Fitting an antibody to a charged helical surface

The helices of this bacterial bAvd-like domain-containing protein pose an awkward chemical problem. Acidic and basic side chains lie close together, with a few greasy ones among them, and a binder must compensate for the water it strips from each polar group. Our binder is an antibody Fv. Every structure and binding outcome here comes from computation rather than experiment.

Target sequence: MEELPIINRAYEVYKSTADINNHLEKRWRYSLGISLENSVLSLLQELIMAKNAPKPIKASYLIKAQSHLEISVLKLRLFLELKIANETKIFQTQSKLAEIGRMLGGWIKSLNNA

Starting antibody, numbered sequentially along each chain: VH: EVQLVESGGGLIQPGGSLRLSCAASGLTLRDSLLSWVRQAPGKGLEWVSVILSLGSTHYADSVKGRFTISRDNSKNTLYLQMNSLRAEDTAVYYCARVFGSPYSWGQGTLVTVSS VL: DIQMTQSPSSLSASVGDRVTITCQASQDITFYLNWYQQKPGKAPKLLIYDASRLLTGVPSRFSGSGSGTDFTFTISSLQPEDIATYYCQQLDTDEWTFGQGTRLEIK

Predicted starting complex, target first:
Amino acid sequence: MEELPIINRAYEVYKSTADINNHLEKRWRYSLGISLENSVLSLLQELIMAKNAPKPIKASYLIKAQSHLEISVLKLRLFLELKIANETKIFQTQSKLAEIGRMLGGWIKSLNNA
Amino acid sequence: EVQLVESGGGLIQPGGSLRLSCAASGLTLRDSLLSWVRQAPGKGLEWVSVILSLGSTHYADSVKGRFTISRDNSKNTLYLQMNSLRAEDTAVYYCARVFGSPYSWGQGTLVTVSS
Amino acid sequence: DIQMTQSPSSLSASVGDRVTITCQASQDITFYLNWYQQKPGKAPKLLIYDASRLLTGVPSRFSGSGSGTDFTFTISSLQPEDIATYYCQQLDTDEWTFGQGTRLEIK
């Protein structure tokens, strides 16, 4: 079964965060690293809920997804500021999250117009 | 639409200096990473330099110590200062965004180093 | 720094042929690899990112695979407009090195 583009993009972000965390020092891996993975997984979960939800309640899941997306971007910024992860990988992951953000905005707008 | 426009190329003798500019429109340099890539006539692509979001800079070994990348966010412009130029630096120099949508390359500016 | 080695350096193929180009990294780059197409006199175009992800609008005959150090770019059925030079680029480190390129011609 073919998956929604936004969900595929969120899965790509999850793969990227797993790679970043695999290269963190142990003290960060089980604290900030797991925290980042959980935020990205929560984003993915809310998107799947929005896919499956009846139209009148899809927007509530998408708003939650937006919050998890913004927190994920902030956590990646913290990784940069603490210099605990590779800069190029962080920026690539933030760029993927920015694309998801544009897709989220479009999906929410489409629900308001219906 | 994103546009990247390189300028500052020309003919220079070995040992000389040039400064290349890449003017960006349709994107904000503060929020985007651009890099310099060059291509000698009839040859392949060679990555030259990048300046990352917190200001760290990275260079190809072939240009370290001679080239300096910088940016001016107020002018939305990326720069490459090229010193101690050599014949092997002869190339078309591109400004490029190679990850993060939208992906974009400029048309390039030719630098010729010849006596 | 990471060395990226493409094979072959050039090849000729007929329209409809399956074309395969390889790229080898000198160290593990996980999946952080781009593939580009460059036609004469033009700037390169991105076709594939993260080793296997097709950019929107790129024909489905193009594909990429691999991870670690060995990567493959495939054109499933060569078209006349696919005449170009193809490049890989690693983005695993802060030095974004290219392969030396593969020139593709039609027989």

The first mutant combines heavy-chain L54Y with light-chain Y32H and Y49R, and is predicted to grip the target far less tightly than the starting design. Originally, heavy-chain Leu54 rests against target Leu80, and light-chain Tyr49 grazes target Arg9 and Glu12. Light-chain Tyr32, in CDR-L1, hydrogen-bonds to target Asp19 and lies against Lys89 and Gln92. The mutant has no reliable modelled pose, so the blame cannot be divided.

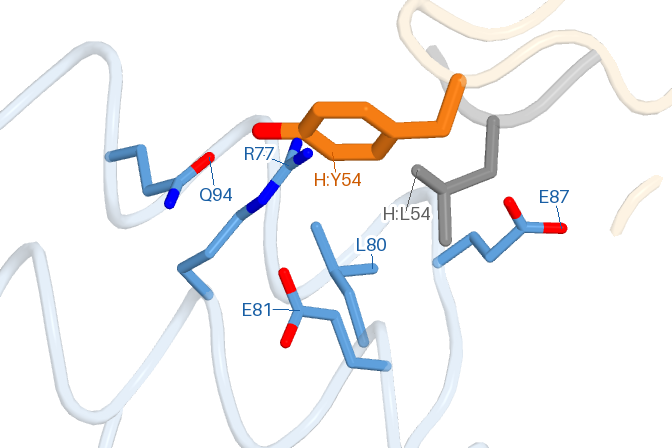
Heavy-chain L54Y laid onto the earlier pose near target Leu80 and Glu87, with the old side chain gray, the new one orange and target residues blue. These views use one predicted model apiece and draw its polar contacts as dashes; the text follows the consensus of the predictions, so the two can differ.

Heavy-chain L33Y with light-chain F31I and D92E performs far worse in the predictions than the start. Heavy-chain Leu33 normally meets target Phe91, light-chain Phe31 brushes target Lys15 and Ser16, and light-chain Asp92 forms a salt bridge with target Lys89. The larger tyrosine or longer glutamate may fit poorly, but no convincing complex emerges to check.

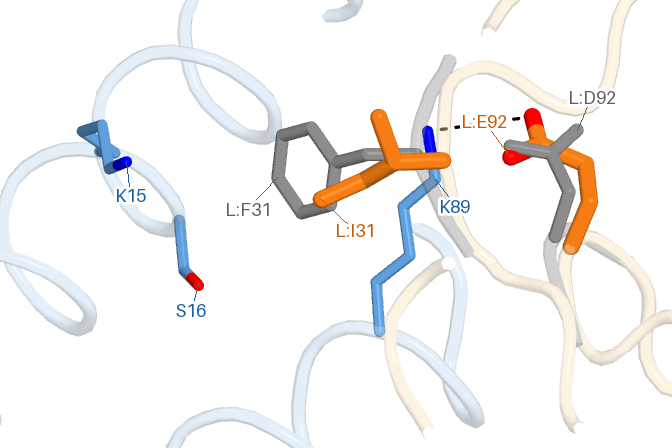
Light-chain D92E and F31I, with target Lys15, Ser16 and Lys89.

My read on heavy-chain L52F is a large predicted gain in affinity. In CDR-H2, leucine reaches only target Glu87, whereas phenylalanine also covers Thr88 and Phe91. The broader ring probably buries more of this partly hydrophobic patch. This becomes the best design so far.

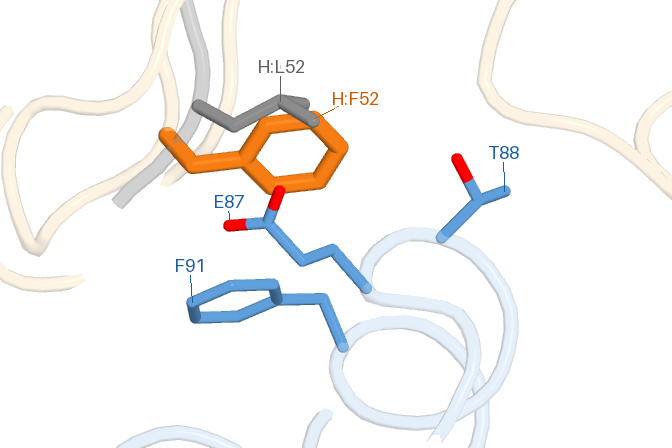
Heavy-chain L52F, with target Glu87, Thr88 and Phe91.

Relative to that design, light-chain Y32Q, T93S and D94S make a much poorer predicted binder. Besides removing the Tyr32 ring, they alter two CDR-L3 residues that hydrogen-bond to target Thr88. Light-chain Thr93 uses its backbone, which serine could also do, but without a dependable pose the surviving bonds are unknown.

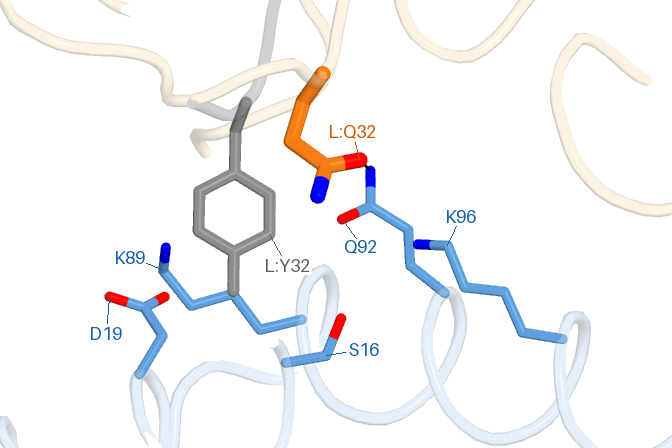
Light-chain Y32Q, with target Asp19, Lys89 and Gln92.

For light-chain Y32I alone, the computed effect on binding is strongly unfavorable. The antibody no longer settles convincingly on the target. Branched isoleucine has neither a hydroxyl for target Asp19 nor a flat face for Lys89 and Gln92, which suggests that this tyrosine is an anchor.

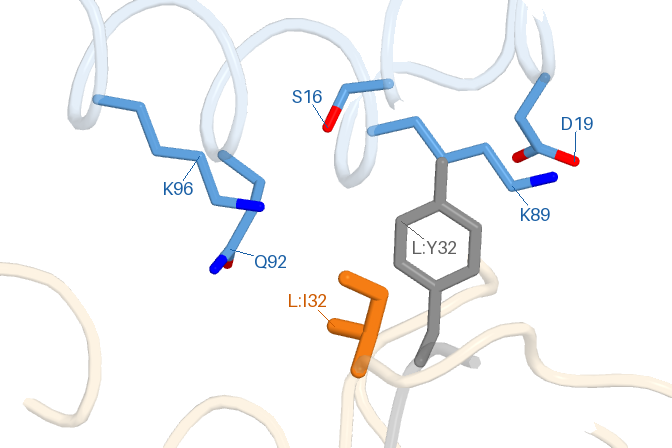
Light-chain Y32I, with target Asp19, Lys89 and Gln92.

The mutant carrying heavy-chain F99S and light-chain F31Q and D94Y is expected to hold the target far more loosely than the best design so far. It removes the CDR-H3 ring lying against target Phe91 and Gln92 and the CDR-L1 ring against target Lys15, while adding bulk beside target Thr88. Any of these could hurt, and its placement is too uncertain to say which.

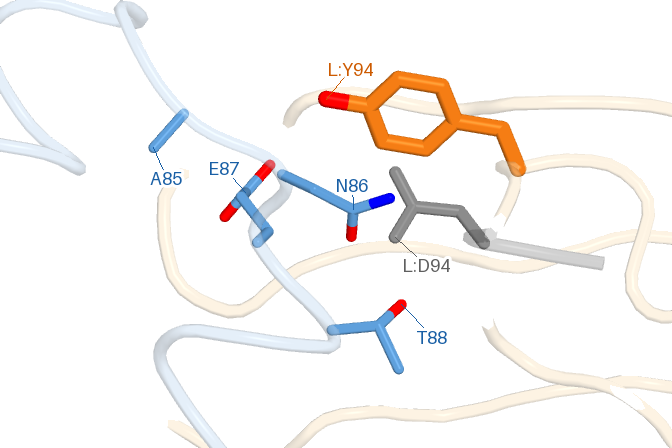
Light-chain D94Y, with target Asn86, Glu87 and Thr88.

Against the target, heavy-chain F99D is predicted to perform far worse than the best design so far. Aspartate still touches target Phe91 but loses Gln92, and elsewhere light-chain Tyr49 loses a hydrogen bond to target Glu12. A charge beside an aromatic ring probably pays for shedding water and gets little back.

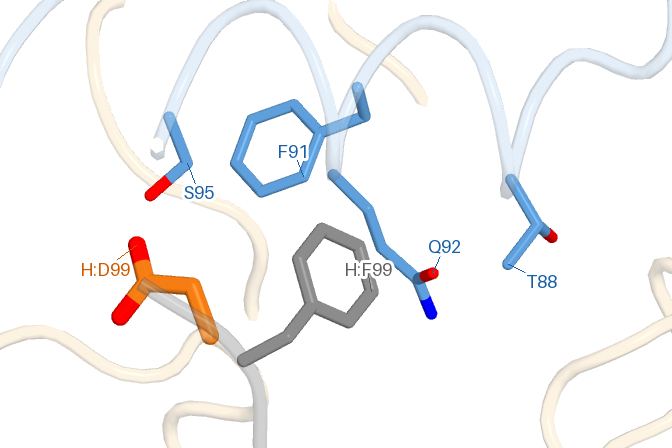
Heavy-chain F99D, with target Phe91 and Gln92.

Light-chain F31S, L91S and D92K together probably mean a large loss in affinity, going by the modelling. Light-chain Phe31 had leaned on target Lys15, and the light-chain Leu91 backbone had bonded to target Gln92. D92K replaces the salt-bridge partner of target Lys89 with another positive charge. Repulsion is plausible, though there is no trustworthy pose to confirm it.

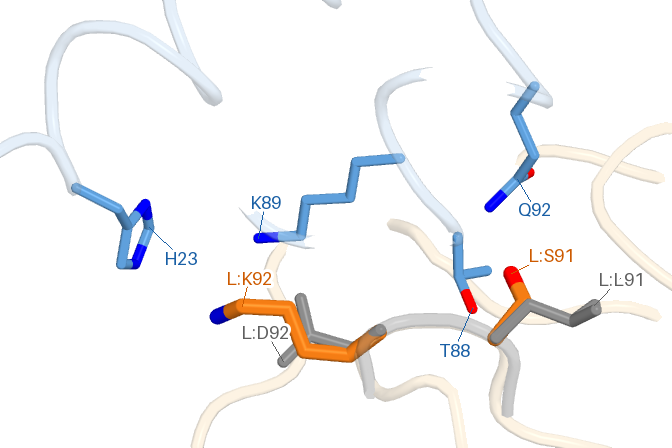
Light-chain L91S and D92K laid onto the earlier pose, with target Lys89 and Gln92.

Compared with the best design so far, heavy-chain F99W gives a far weaker predicted binder. Tryptophan keeps an aromatic face for target Phe91 and Gln92, yet no clear binding arrangement results. Taken with the aspartate mutant, this suggests that the position needs phenylalanine's size and shape as well as its hydrophobicity.

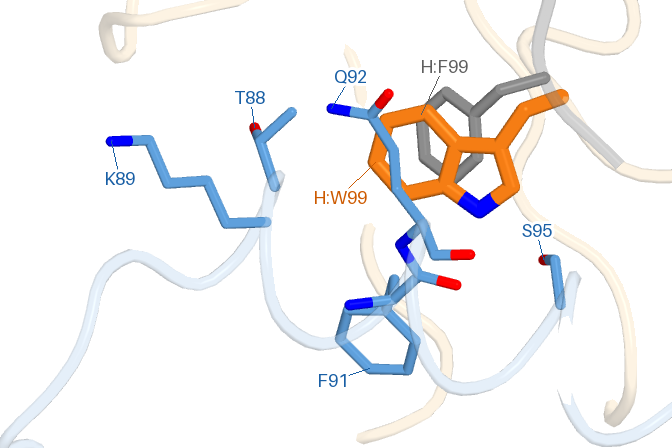
Heavy-chain F99W laid onto the earlier pose, with target Phe91 and Gln92.

The computed effect of heavy-chain S32N and V98L with light-chain R53N is favorable. Neither heavy-chain position makes steady contact with the target, before or after. In CDR-L2, Arg53 had paired with target Glu12 but also sat near positive Lys15, while asparagine only skims Glu12. Relief of repulsion or a change in loop shape may help, but the contacts do not settle it. All three mutations carry forward.

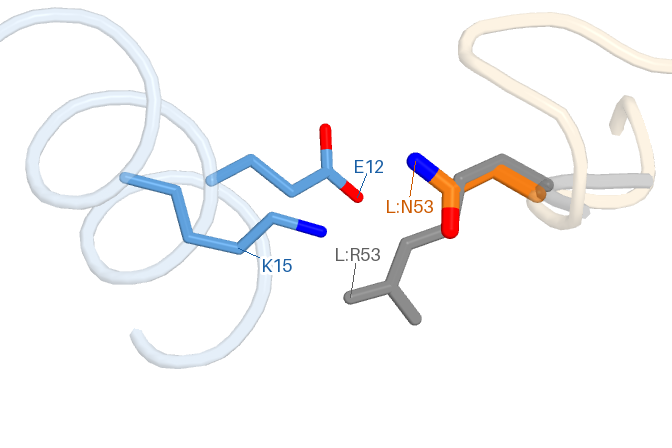
Light-chain R53N, with target Glu12 and Lys15.

Adding heavy-chain L54T and light-chain D92F and D94N yields a form predicted to grip more tightly still. Light-chain Phe92 gives up the salt bridge and a backbone bond to target Asn86, and instead lies against target His23 and Lys89. Light-chain Asn94 keeps the hydrogen bonds to target Thr88, while heavy-chain Thr54 makes only glancing contacts around target Leu80. The old aspartates sat near target Asp19 and Glu87, so removing them may ease repulsion, although no mutation can be credited alone. This is now the best design so far.

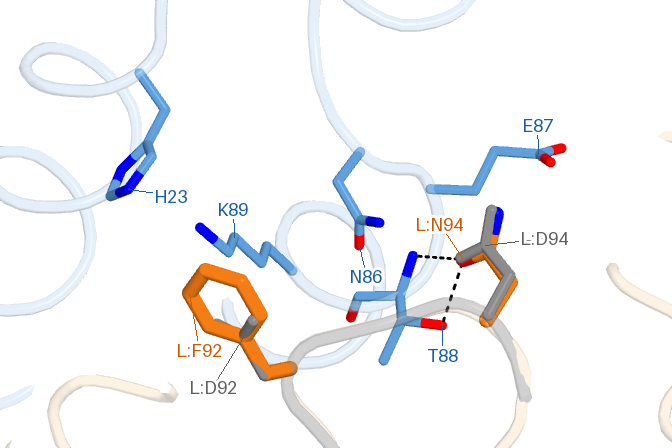
Light-chain D94N and D92F, with target His23, Glu87, Thr88 and Lys89.

Heavy-chain F99R with light-chain Y32A and L91F fares far worse in the predictions than that design. The rings flanking target Gln92 are both removed, and a residue whose backbone bonds to it grows bulkier. No credible pose is found, consistent with the earlier single mutations of those rings.

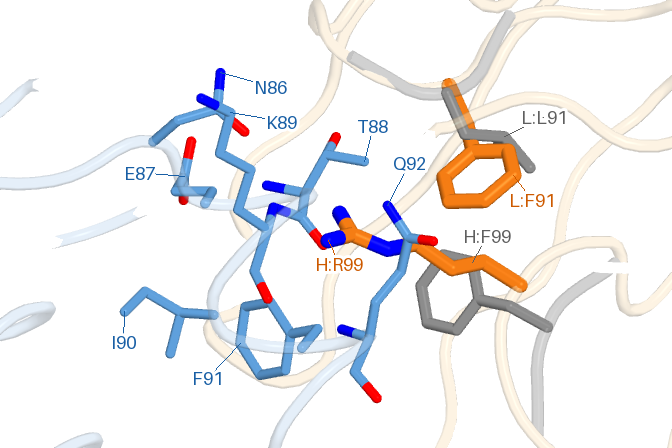
Heavy-chain F99R and light-chain L91F laid onto the earlier pose, with target Thr88, Phe91 and Gln92.

I read heavy-chain T54G with light-chain L91Y and F92L as a large predicted loss in affinity. Light-chain Tyr91 presses on target Thr88 and Gln92 but loses the backbone hydrogen bond, and light-chain Leu92 hardly reaches target Lys89. Heavy-chain Gly54 makes only faint contacts, while its neighbors Phe52 and Ser56 lose, respectively, the packing on target Thr88 and Phe91 and the bond to target Glu87. The interface appears to shift across both chains.

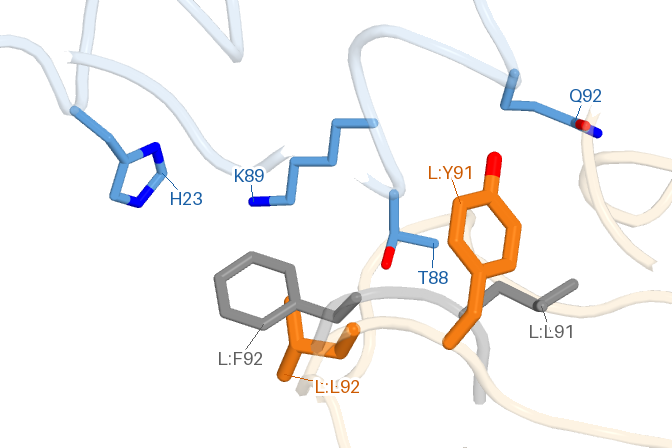
Light-chain L91Y and F92L, with target His23, Thr88, Lys89 and Gln92.

Relative to the best design so far, heavy-chain H58D with light-chain Y32L and W96Q makes a much poorer modelled binder. The original residues hydrogen-bond to target Glu87, Asp19 and Thr88, respectively. The new contacts cannot be placed with confidence, but losing the rings and bringing an acid toward target Glu87 both look costly.

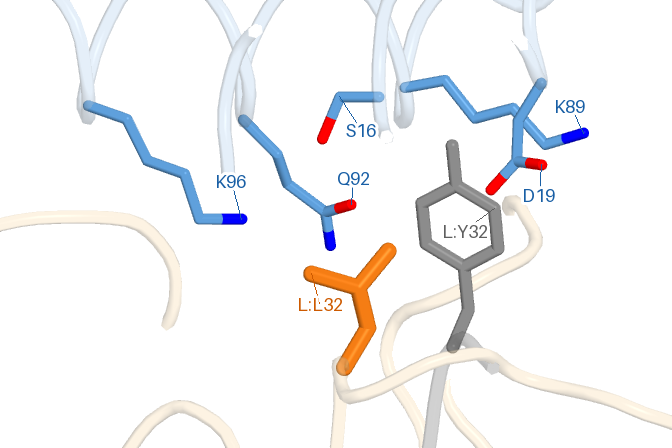
Light-chain Y32L, with target Asp19, Lys89 and Gln92.

For heavy-chain H58I with light-chain T30S and Y32F, the predicted effect is unfavorable. Light-chain Ser30 preserves threonine's hydrogen bond to target Asp19, while light-chain Phe32 keeps tyrosine's packing but loses its bond to that acid. Heavy-chain Ile58 lets go of target Glu87, and heavy-chain Phe52 slips off target Thr88. Keeping a six-membered ring may explain why this setback is milder than the others involving light-chain Tyr32, though the hydroxyl's own contribution is not isolated.

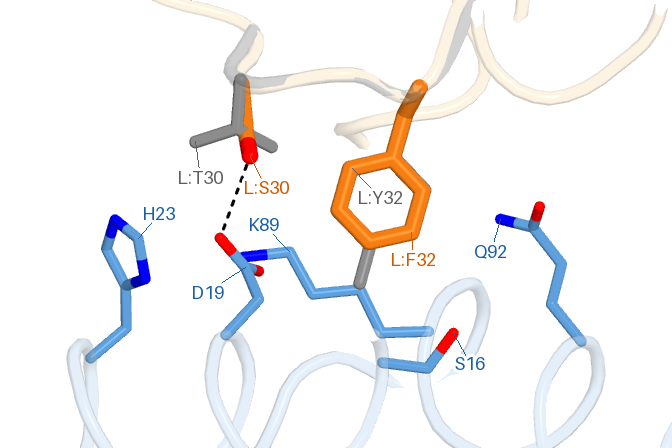
Light-chain Y32F and T30S, with target Asp19, Lys89 and Gln92.

The best design overall carries heavy-chain S32N, L52F, L54T and V98L with light-chain R53N, D92F and D94N, and is predicted to bind far better than the start.

Final antibody: VH: EVQLVESGGGLIQPGGSLRLSCAASGLTLRDNLLSWVRQAPGKGLEWVSVIFSTGSTHYADSVKGRFTISRDNSKNTLYLQMNSLRAEDTAVYYCARLFGSPYSWGQGTLVTVSS VL: DIQMTQSPSSLSASVGDRVTITCQASQDITFYLNWYQQKPGKAPKLLIYDASNLLTGVPSRFSGSGSGTDFTFTISSLQPEDIATYYCQQLFTNEWTFGQGTRLEIK

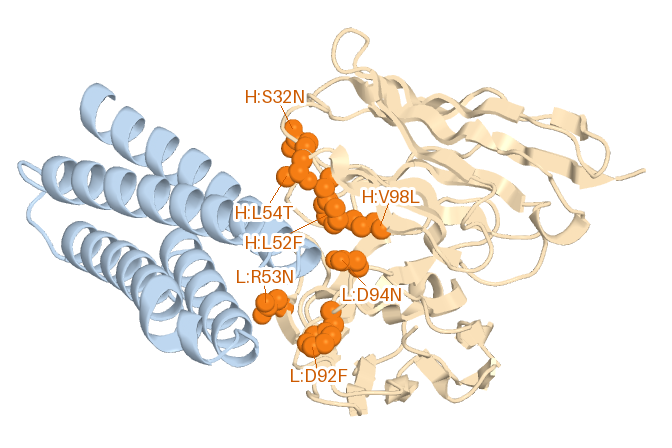
The whole final complex, with the target pale blue, the binder pale orange and side chains that differ from the start as orange spheres.

Against this target, the predictions favor well-fitted aromatic rings. Single mutations make the clearest case for heavy-chain Phe52 over target Glu87, Thr88 and Phe91, heavy-chain Phe99 against target Phe91 and Gln92, and light-chain Tyr32 across target Asp19, Lys89 and Gln92. Around them, the favored design keeps hydrogen bonds from heavy-chain Ser56 and His58 to target Glu87, and from light-chain Asn94 and Trp96 to target Thr88.

More tentatively, since the mutations came in groups, the predictions favor neutral residues where the target's charges crowd together: asparagine at light-chain 53 and 94, and phenylalanine at light-chain 92, even at the cost of salt bridges. They argue against charge or extra bulk at heavy-chain 99, against losing the ring at light-chain 32 and, less certainly, against replacing light-chain Leu91.